Engineer: The target is a flavodoxin-like domain-containing protein from Caproicibacterium.

Target sequence: MNIKILYMSKKNTKKVAEAMAQTLGVPAQRIEDADLLQKTKLLFLGFGIYGGNPPQKLNDFLAKLKPENIQNIVLFTTSARGKDQTAPVREKLQAQGLNVAEKTFSGKGRFLFMNSKEPGRETLEAAQRFASETVKQEQKRP

Starting minibinder: MSKKKIEKYVKGYEELFGDAEKYAPELPKDPKKLKKKIKEWDEEIEDIADLEGDPEFVEKLKKLYKKHVEDVIEYKKNN

Predicted complex (target, then binder):
């Protein structure tokens, strides 16, 4: 199975992506470094949520994703509150004809005075379990 | 960014920053340690500014942030 882990993050979501990469045995890469022409069965796409919103510059990258190259996308995020705030990204990808998994990973990350130790061990281990379960479910898809 | 999107993003940060009393009790009382923590926050704000890129949003974010840093410093002086 061809799996990619890509992220747009300087610290929080990068740590989550690296934890997933360790468990799945594939590298975590910045979106700037991605080879988008390589056929990918499962793409883990991670980004930080700042003030309740995805980073504005993420949109330039989303526009490059093509359904002929990517079978399924799984979103993962970190934020100060740890809430799933991926809907705008999901909607944009679906409008481009991409398949996006219903389940997402959302964890807490450090933001200034908040969550100074996040993403901590429990958060990273939860991300690893999520990643393993996601790959297991993807193996069952036609 | 449109003005509407900028207003949405700024509101999100305003809600996230909240009141100084919510977070300041856990911060160092030692002025040198507090200054070091604030410098780390300054770097985080610059990272966010880089990811967003819009000059009008960045200006508003930094105003909001500066006010919250001032509130934290004032709280620590009095507590």
């Amino acid at each position: 199975m061809n799996i990619k882990i890509l992220y747009m993050s300087k610290k929080n979501t990068k740590k989550v992506a690296e934890a997933m990469a360790q468990t799945l045995g594939v590298p975590a890469q910045r979106i700037e470094d991605a080879d988008l022409l390589q056929k990918t069965k499962l793409l883990f796409l991670g980004f930080g949520i700042y003030g309740g919103n995805p980073p504005q510059k993420l949109n330039d990258f989303l526009a490059k994703l093509k359904p002929e190259n990517i079978q399924n996308i799984v979103l993962f995020t970190t934020s100060a509150r740890g809430k799933d705030q991926t809907a705008p990204v999901r909607e944009k990808l679906q409008a481009q004809g991409l398949n996006v998994a219903e389940k997402t990973f959302s964890g807490k990350g450090r933001f200034l005075f908040m969550n100074s130790k996040e993403p901590g061990r429990e958060t990273l281990e939860a991300a690893q379990r999520f990643a393993s379960e996601t790959v297991k479910q993807e193996q069952k898809r036609p | 960014m449109s003005k509407k999107k900028i207003e949405k993003y700024v509101k999100g940060y305003e809600e996230l920053f909240g009141d100084a009393e919510k977070y300041a009790p856990e911060l160092p009382k030692d002025p040198k340690k507090l200054k070091k923590k604030i410098k780390e926050w300054d770097e985080e704000i610059e990272d966010i500014a880089d990811l967003e890129g819009d000059p009008e949003f960045v200006e508003k974010l930094k105003k909001l942030y500066k006010k919250h840093v001032e509130d934290v410093i004032e709280y620590k002086k009095n507590n």

Analyst: All structures and outcomes here are model predictions, untested by experiment.

Engineer: The first mutant is F17W. In the binder's first helix, F17 rests against the target's F111, L112 and F113. What does a larger ring do?

Analyst: Predicted binding is essentially unchanged, so the starting design remains the running best. W17 meets the same three residues, suggesting that this greasy loop accepts either ring but has little more to offer the bigger one.

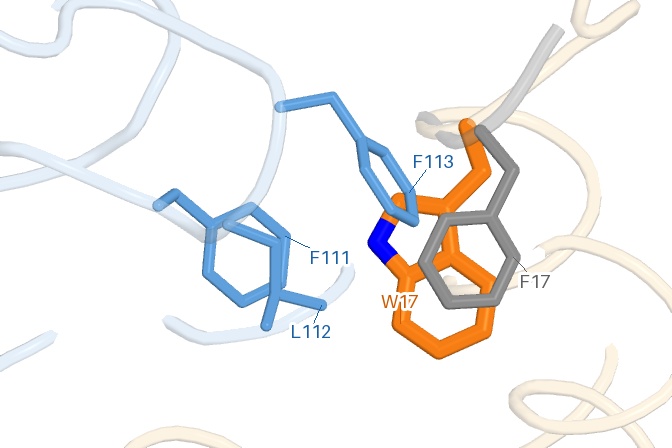
F17W beside the target's F111, L112 and F113, with the old side chain gray, the new one orange and target residues blue. The close-ups each come from a single predicted structure, whose polar contacts are dashed; the description keeps to bonds found in a majority of the models.

Engineer: What about Y9D, in the same helix? Y9 lies against the target's N53 and hydrogen-bonds to the backbone of P54.

Analyst: The modelled interaction gets weaker, and the change is dropped. D9 instead meets the target's G51 and bonds to the G52 backbone, while the binder shifts and its M1 and K5 lose hold of the target's Q56. Aspartate is probably too short to stand in for tyrosine.

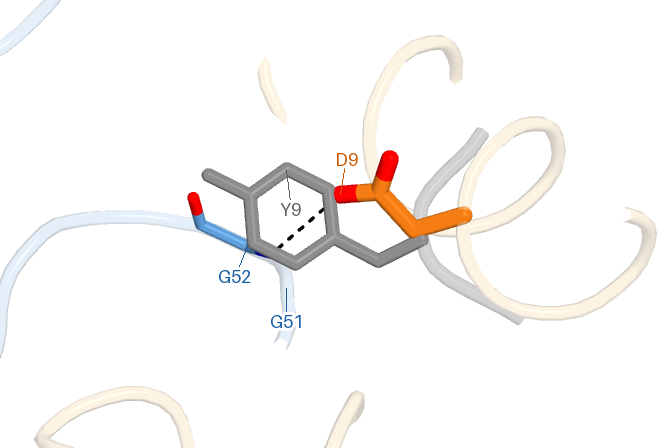
Y9D near the target's G51 and G52, with the old binder laid onto the new pose.

Engineer: In the second helix, E44 forms a salt bridge with the target's R110, touches L112 and bonds to its backbone. How does E44Q fare?

Analyst: It is expected to be a stronger binder and becomes the running best. The salt bridge goes, but Q44 bonds to the backbones of both R110 and L112 and leans on F111. An amide can donate hydrogen bonds as well as accept them, which may suit this loop better than a charge does.

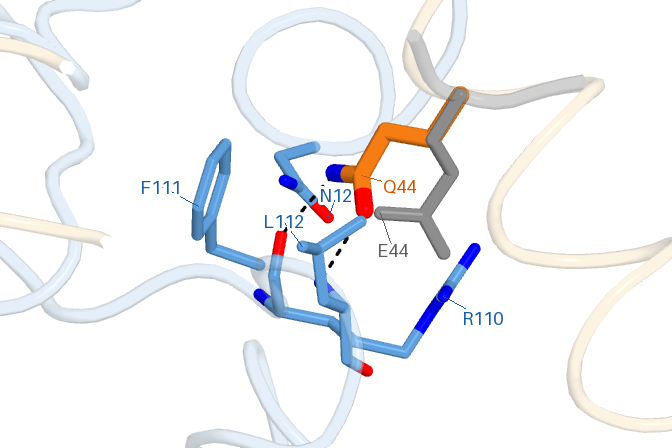
E44Q with the target's N12, R110, F111 and L112.

Engineer: Now D47E, further along that helix. D47 touches the target's K10 and pairs with the charge on K11.

Analyst: This mutant is inferior by the score, so D47 stays. E47 keeps both contacts, although the binder's L51 comes away from K10. The extra length may disturb nearby packing, but the contacts offer little explanation.

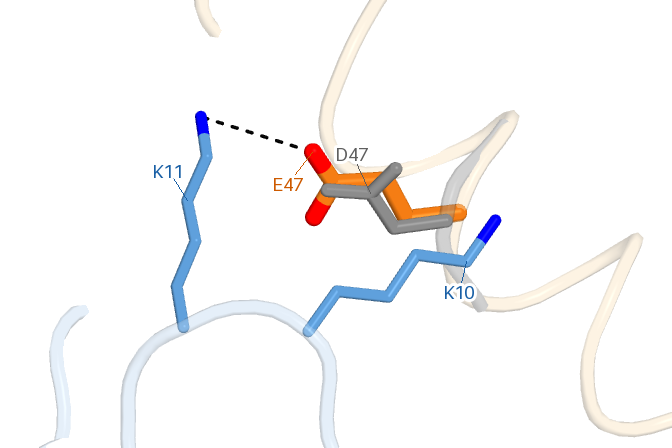
D47E beside the target's K10 and K11.

Engineer: The binder's E52 sits against the target's P55 and hydrogen-bonds to the Q56 backbone. What happens with E52G?

Analyst: Predicted binding is much weaker. Glycine only grazes the target's N53 and Q56, the binder moves, and its M1 and K5 let go of Q56. The glutamate seems to anchor this end of the interface, and we keep it.

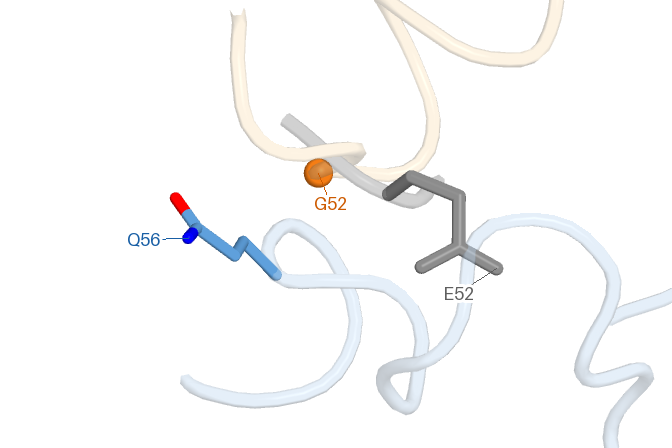
E52G near the target's Q56, with the old binder overlaid on the new pose.

Engineer: And D50W? The binder's D50 packs against the target's K10, forms a salt bridge with it, and bonds through its own backbone to K57.

Analyst: That change is predicted to destabilize the complex and is set aside. W50 retains only the backbone bond, and the binder's D47 loses its salt bridge to K11. These target lysines likely prefer an acidic partner to a neutral ring.

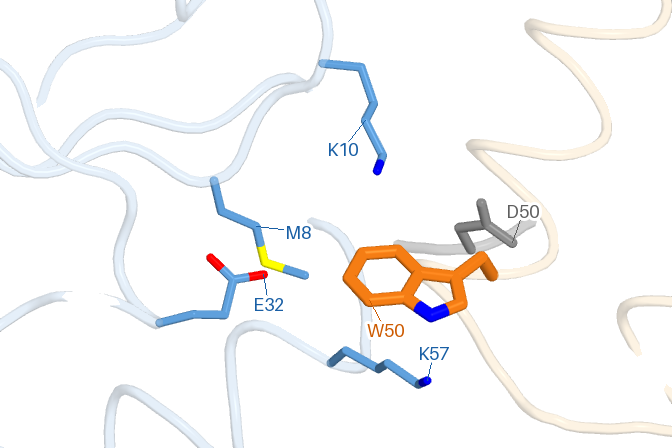
D50W with the target's M8, K10, E32 and K57.

Engineer: Does E52W, putting a large ring where the glutamate meets the target's P55 and Q56, make a difference?

Analyst: The modelled interaction weakens, so the running best stands. W52 lies against the target's P54 and P55, but the bond to Q56 is gone, as are hydrogen bonds from the binder's K5 and Y9. Ring packing against prolines may explain why it suffers less than glycine.

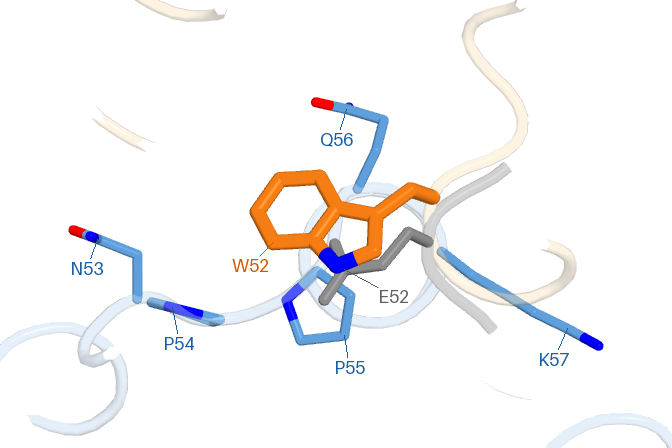
E52W beside the target's N53, P54, P55, Q56 and K57.

Engineer: At the binder's N-terminus, M1 touches the target's Q56. What does M1R give?

Analyst: It is expected to be a weaker binder, and M1 stays. R1 keeps the contact and adds a hydrogen bond to Q56, but the binder's K5 loses its own bond there and Y9 loses its bond to the target's P54. The new bond appears to cost more than it brings.

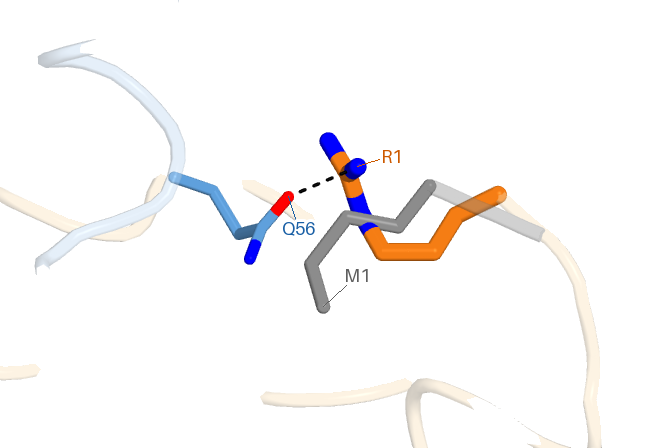
M1R next to the target's Q56.

Engineer: Next is Q44W. The binder's Q44 bonds to the backbones of the target's R110 and L112 and touches F111.

Analyst: By the score it is far inferior, so Q44 remains. W44 spreads across the target's Y50, R110, F111 and L112 yet makes neither backbone bond. Since glutamate and glutamine both bond to this loop and both outperform tryptophan, polar contact probably matters more here than bulk.

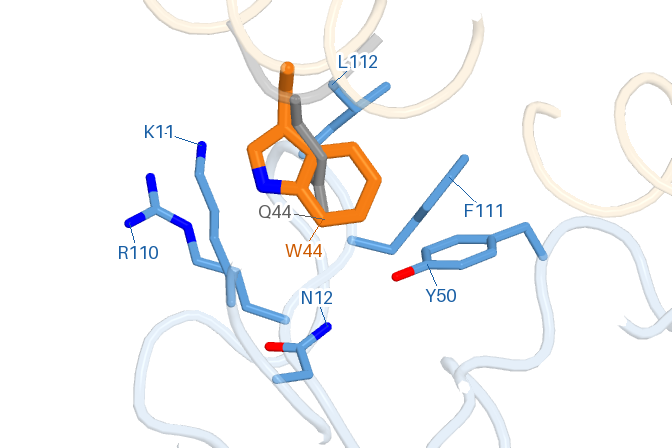
Q44W among the target's K11, N12, Y50, R110, F111 and L112.

Engineer: How about E52I, a branched hydrophobic side chain in place of the glutamate that contacts the target's P55 and Q56?

Analyst: The change is predicted to destabilize the complex greatly and is not kept. I52 settles against the target's Y50 as the binder shifts, and the binder's M1 and K5 leave Q56. Isoleucine's side chain cannot hydrogen-bond, which again points to a lost anchor.

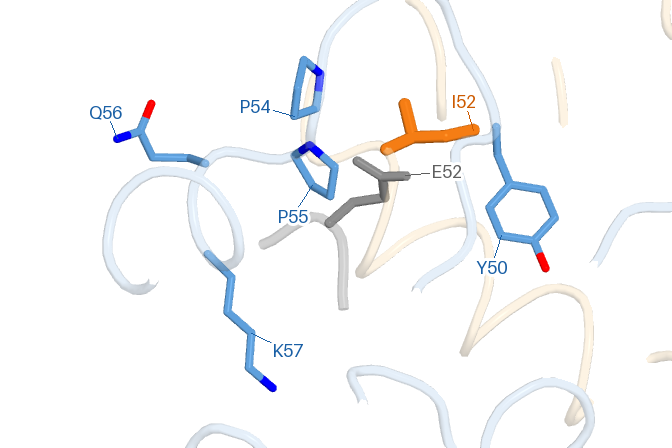
E52I with the target's Y50, P54, P55, Q56 and K57.

Engineer: In the loop just after that, the binder's G53 only brushes the target's K57. What comes of G53Y?

Analyst: The modelled interaction gets much weaker, so glycine stays. Y53 bonds to the backbone of the target's Y50 and packs against Y50, G51 and P55, but the binder is displaced and its M1 and K5 lose Q56. The original pose may lack room for a ring, or the turn may need glycine's flexibility.

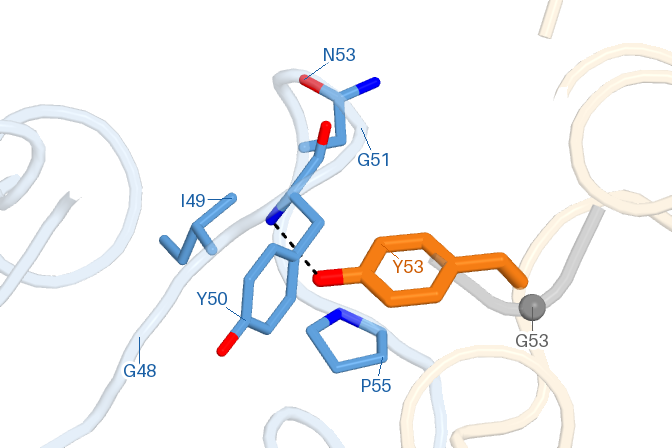
G53Y near the target's Y50, G51, N53 and P55, with the old binder laid onto the new pose.

Engineer: E52K reverses the charge on the binder residue that touches the target's P55 and bonds to Q56. What is the result?

Analyst: It is expected to be a far weaker binder and is discarded. The model finds no reliable placement, so no new contacts can be described. Lysine cannot accept a backbone hydrogen bond as glutamate can, and the target's nearby K57 may repel it.

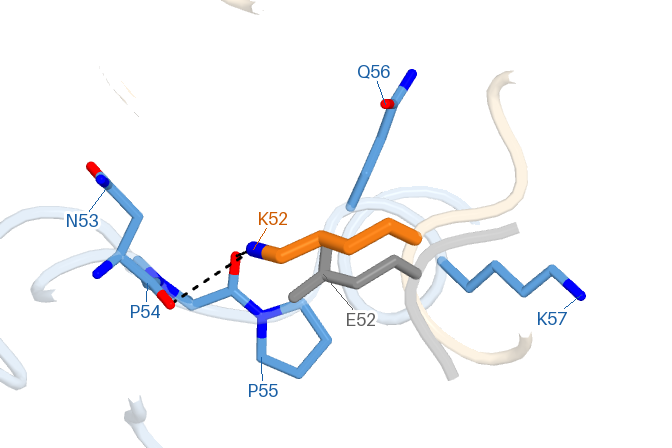
E52K with the target's N53, P54, P55, Q56 and K57.

Engineer: H68, in the binder's third helix, has no consistent contact with the target. What does H68L do?

Analyst: It is predicted to stabilize the complex, making E44Q+H68L the running best. L68 only skims the target's L112 and F113, but the binder's A20 now meets F113 and its D19 forms a salt bridge with R81, while a few other contacts lapse. The effect may be indirect, with leucine firming up the helices around the target's hydrophobic loop.

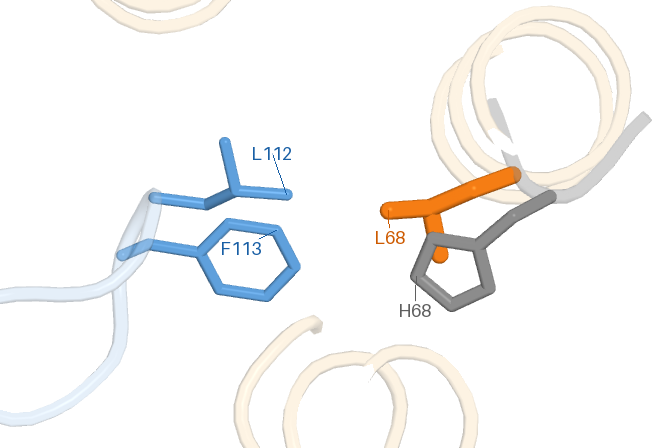
H68L near the target's L112 and F113.

Engineer: Back in the first helix, Y23 rests on the target's F113 and M114. How does Y23N compare?

Analyst: Predicted binding is far weaker, and Y23 is retained. No trustworthy arrangement of the complex emerges. A small polar side chain presumably cannot cover those two hydrophobic residues as the ring does.

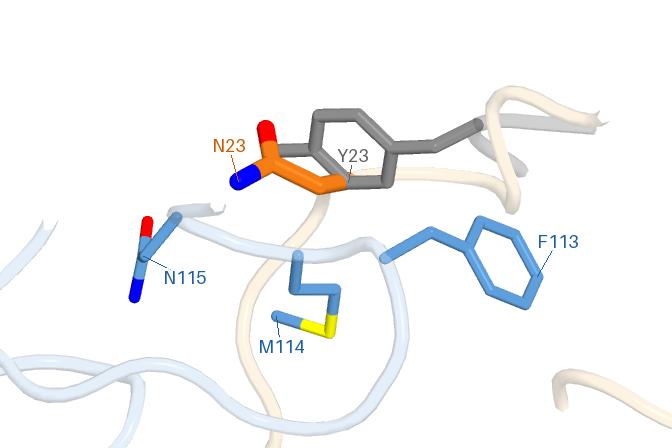
Y23N beside the target's F113, M114 and N115, with the mutant laid onto the earlier design's pose.

Engineer: What does D47E do in this running best, where the binder's D47 touches the target's K10 without a salt bridge to K11?

Analyst: Here it is greatly inferior by the score, so D47 stays. E47 touches K10 and adds a bond to its backbone, but the binder's L51 again leaves K10, E43 loses a salt bridge to the target's K11, and K5 loses its bond to Q56. In both settings, the longer acid seems to unsettle its neighbors.

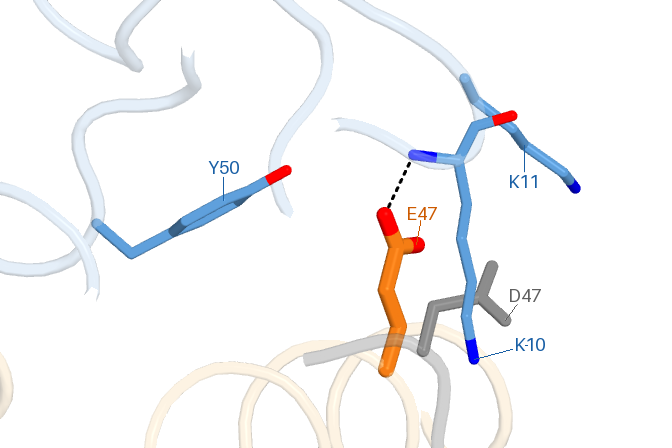
D47E with the target's K10, K11 and Y50.

Engineer: And E21Y, in the first helix? E21 makes only glancing contact with the target's F113.

Analyst: The modelled interaction gets stronger, and this mutant becomes the running best. Y21 also just grazes F113, so the contacts do not explain the gain.

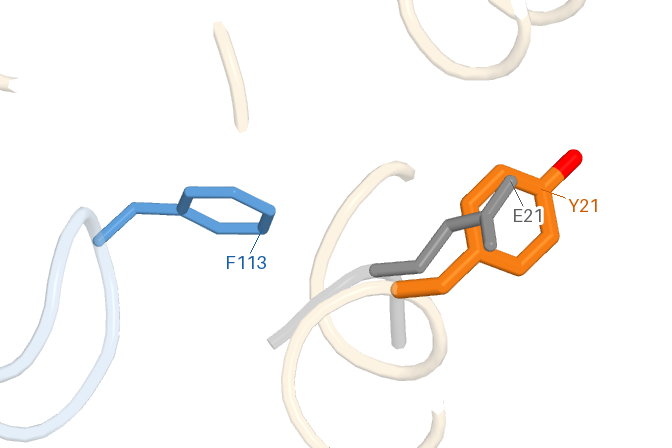
E21Y near the target's F113.

Engineer: Which design is best overall?

Analyst: E21Y+E44Q+H68L, which is far superior to the start by the score and has a confidently predicted interface.

Final sequence: MSKKKIEKYVKGYEELFGDAYKYAPELPKDPKKLKKKIKEWDEQIEDIADLEGDPEFVEKLKKLYKKLVEDVIEYKKNN

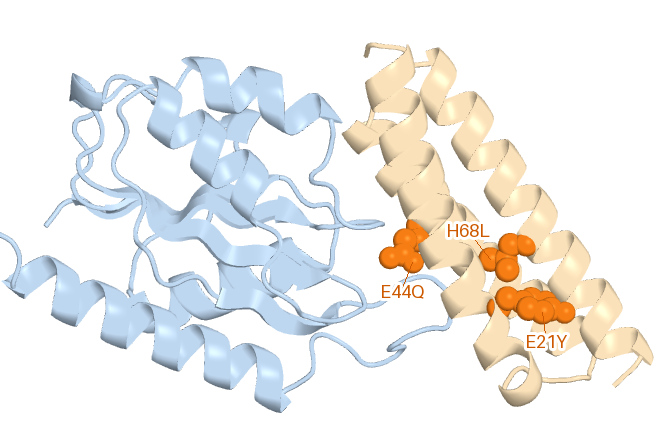
The final complex, with the target pale blue, the binder pale orange and side chains that differ from the start as orange spheres.

Engineer: So what does this target want from a binder?

Analyst: The predictions favor a hydrophobic cradle for the target's F111 to M114, built from the binder's L16, F17, A20, Y23, W41, I45 and Y65, with Y13 and I48 against the target's Y50. Position 17 accepts either ring tried, while 23 does far better with tyrosine than asparagine. At the margins, leucine at 68 and tyrosine at 21 help despite little direct contact.

Around that core, they favor precisely placed polar groups: glutamine at 44 for the backbone of the target's R110 and L112, glutamate at 52 for the Q56 backbone, tyrosine at 9 for the P54 backbone, and aspartates at 47 and 50 beside K10. They disfavor bulky rings at 44, 50 and 53, a longer acid at 47, arginine at 1, and every replacement tried at 52. Added contacts tend not to pay when they displace the binder or break existing hydrogen bonds.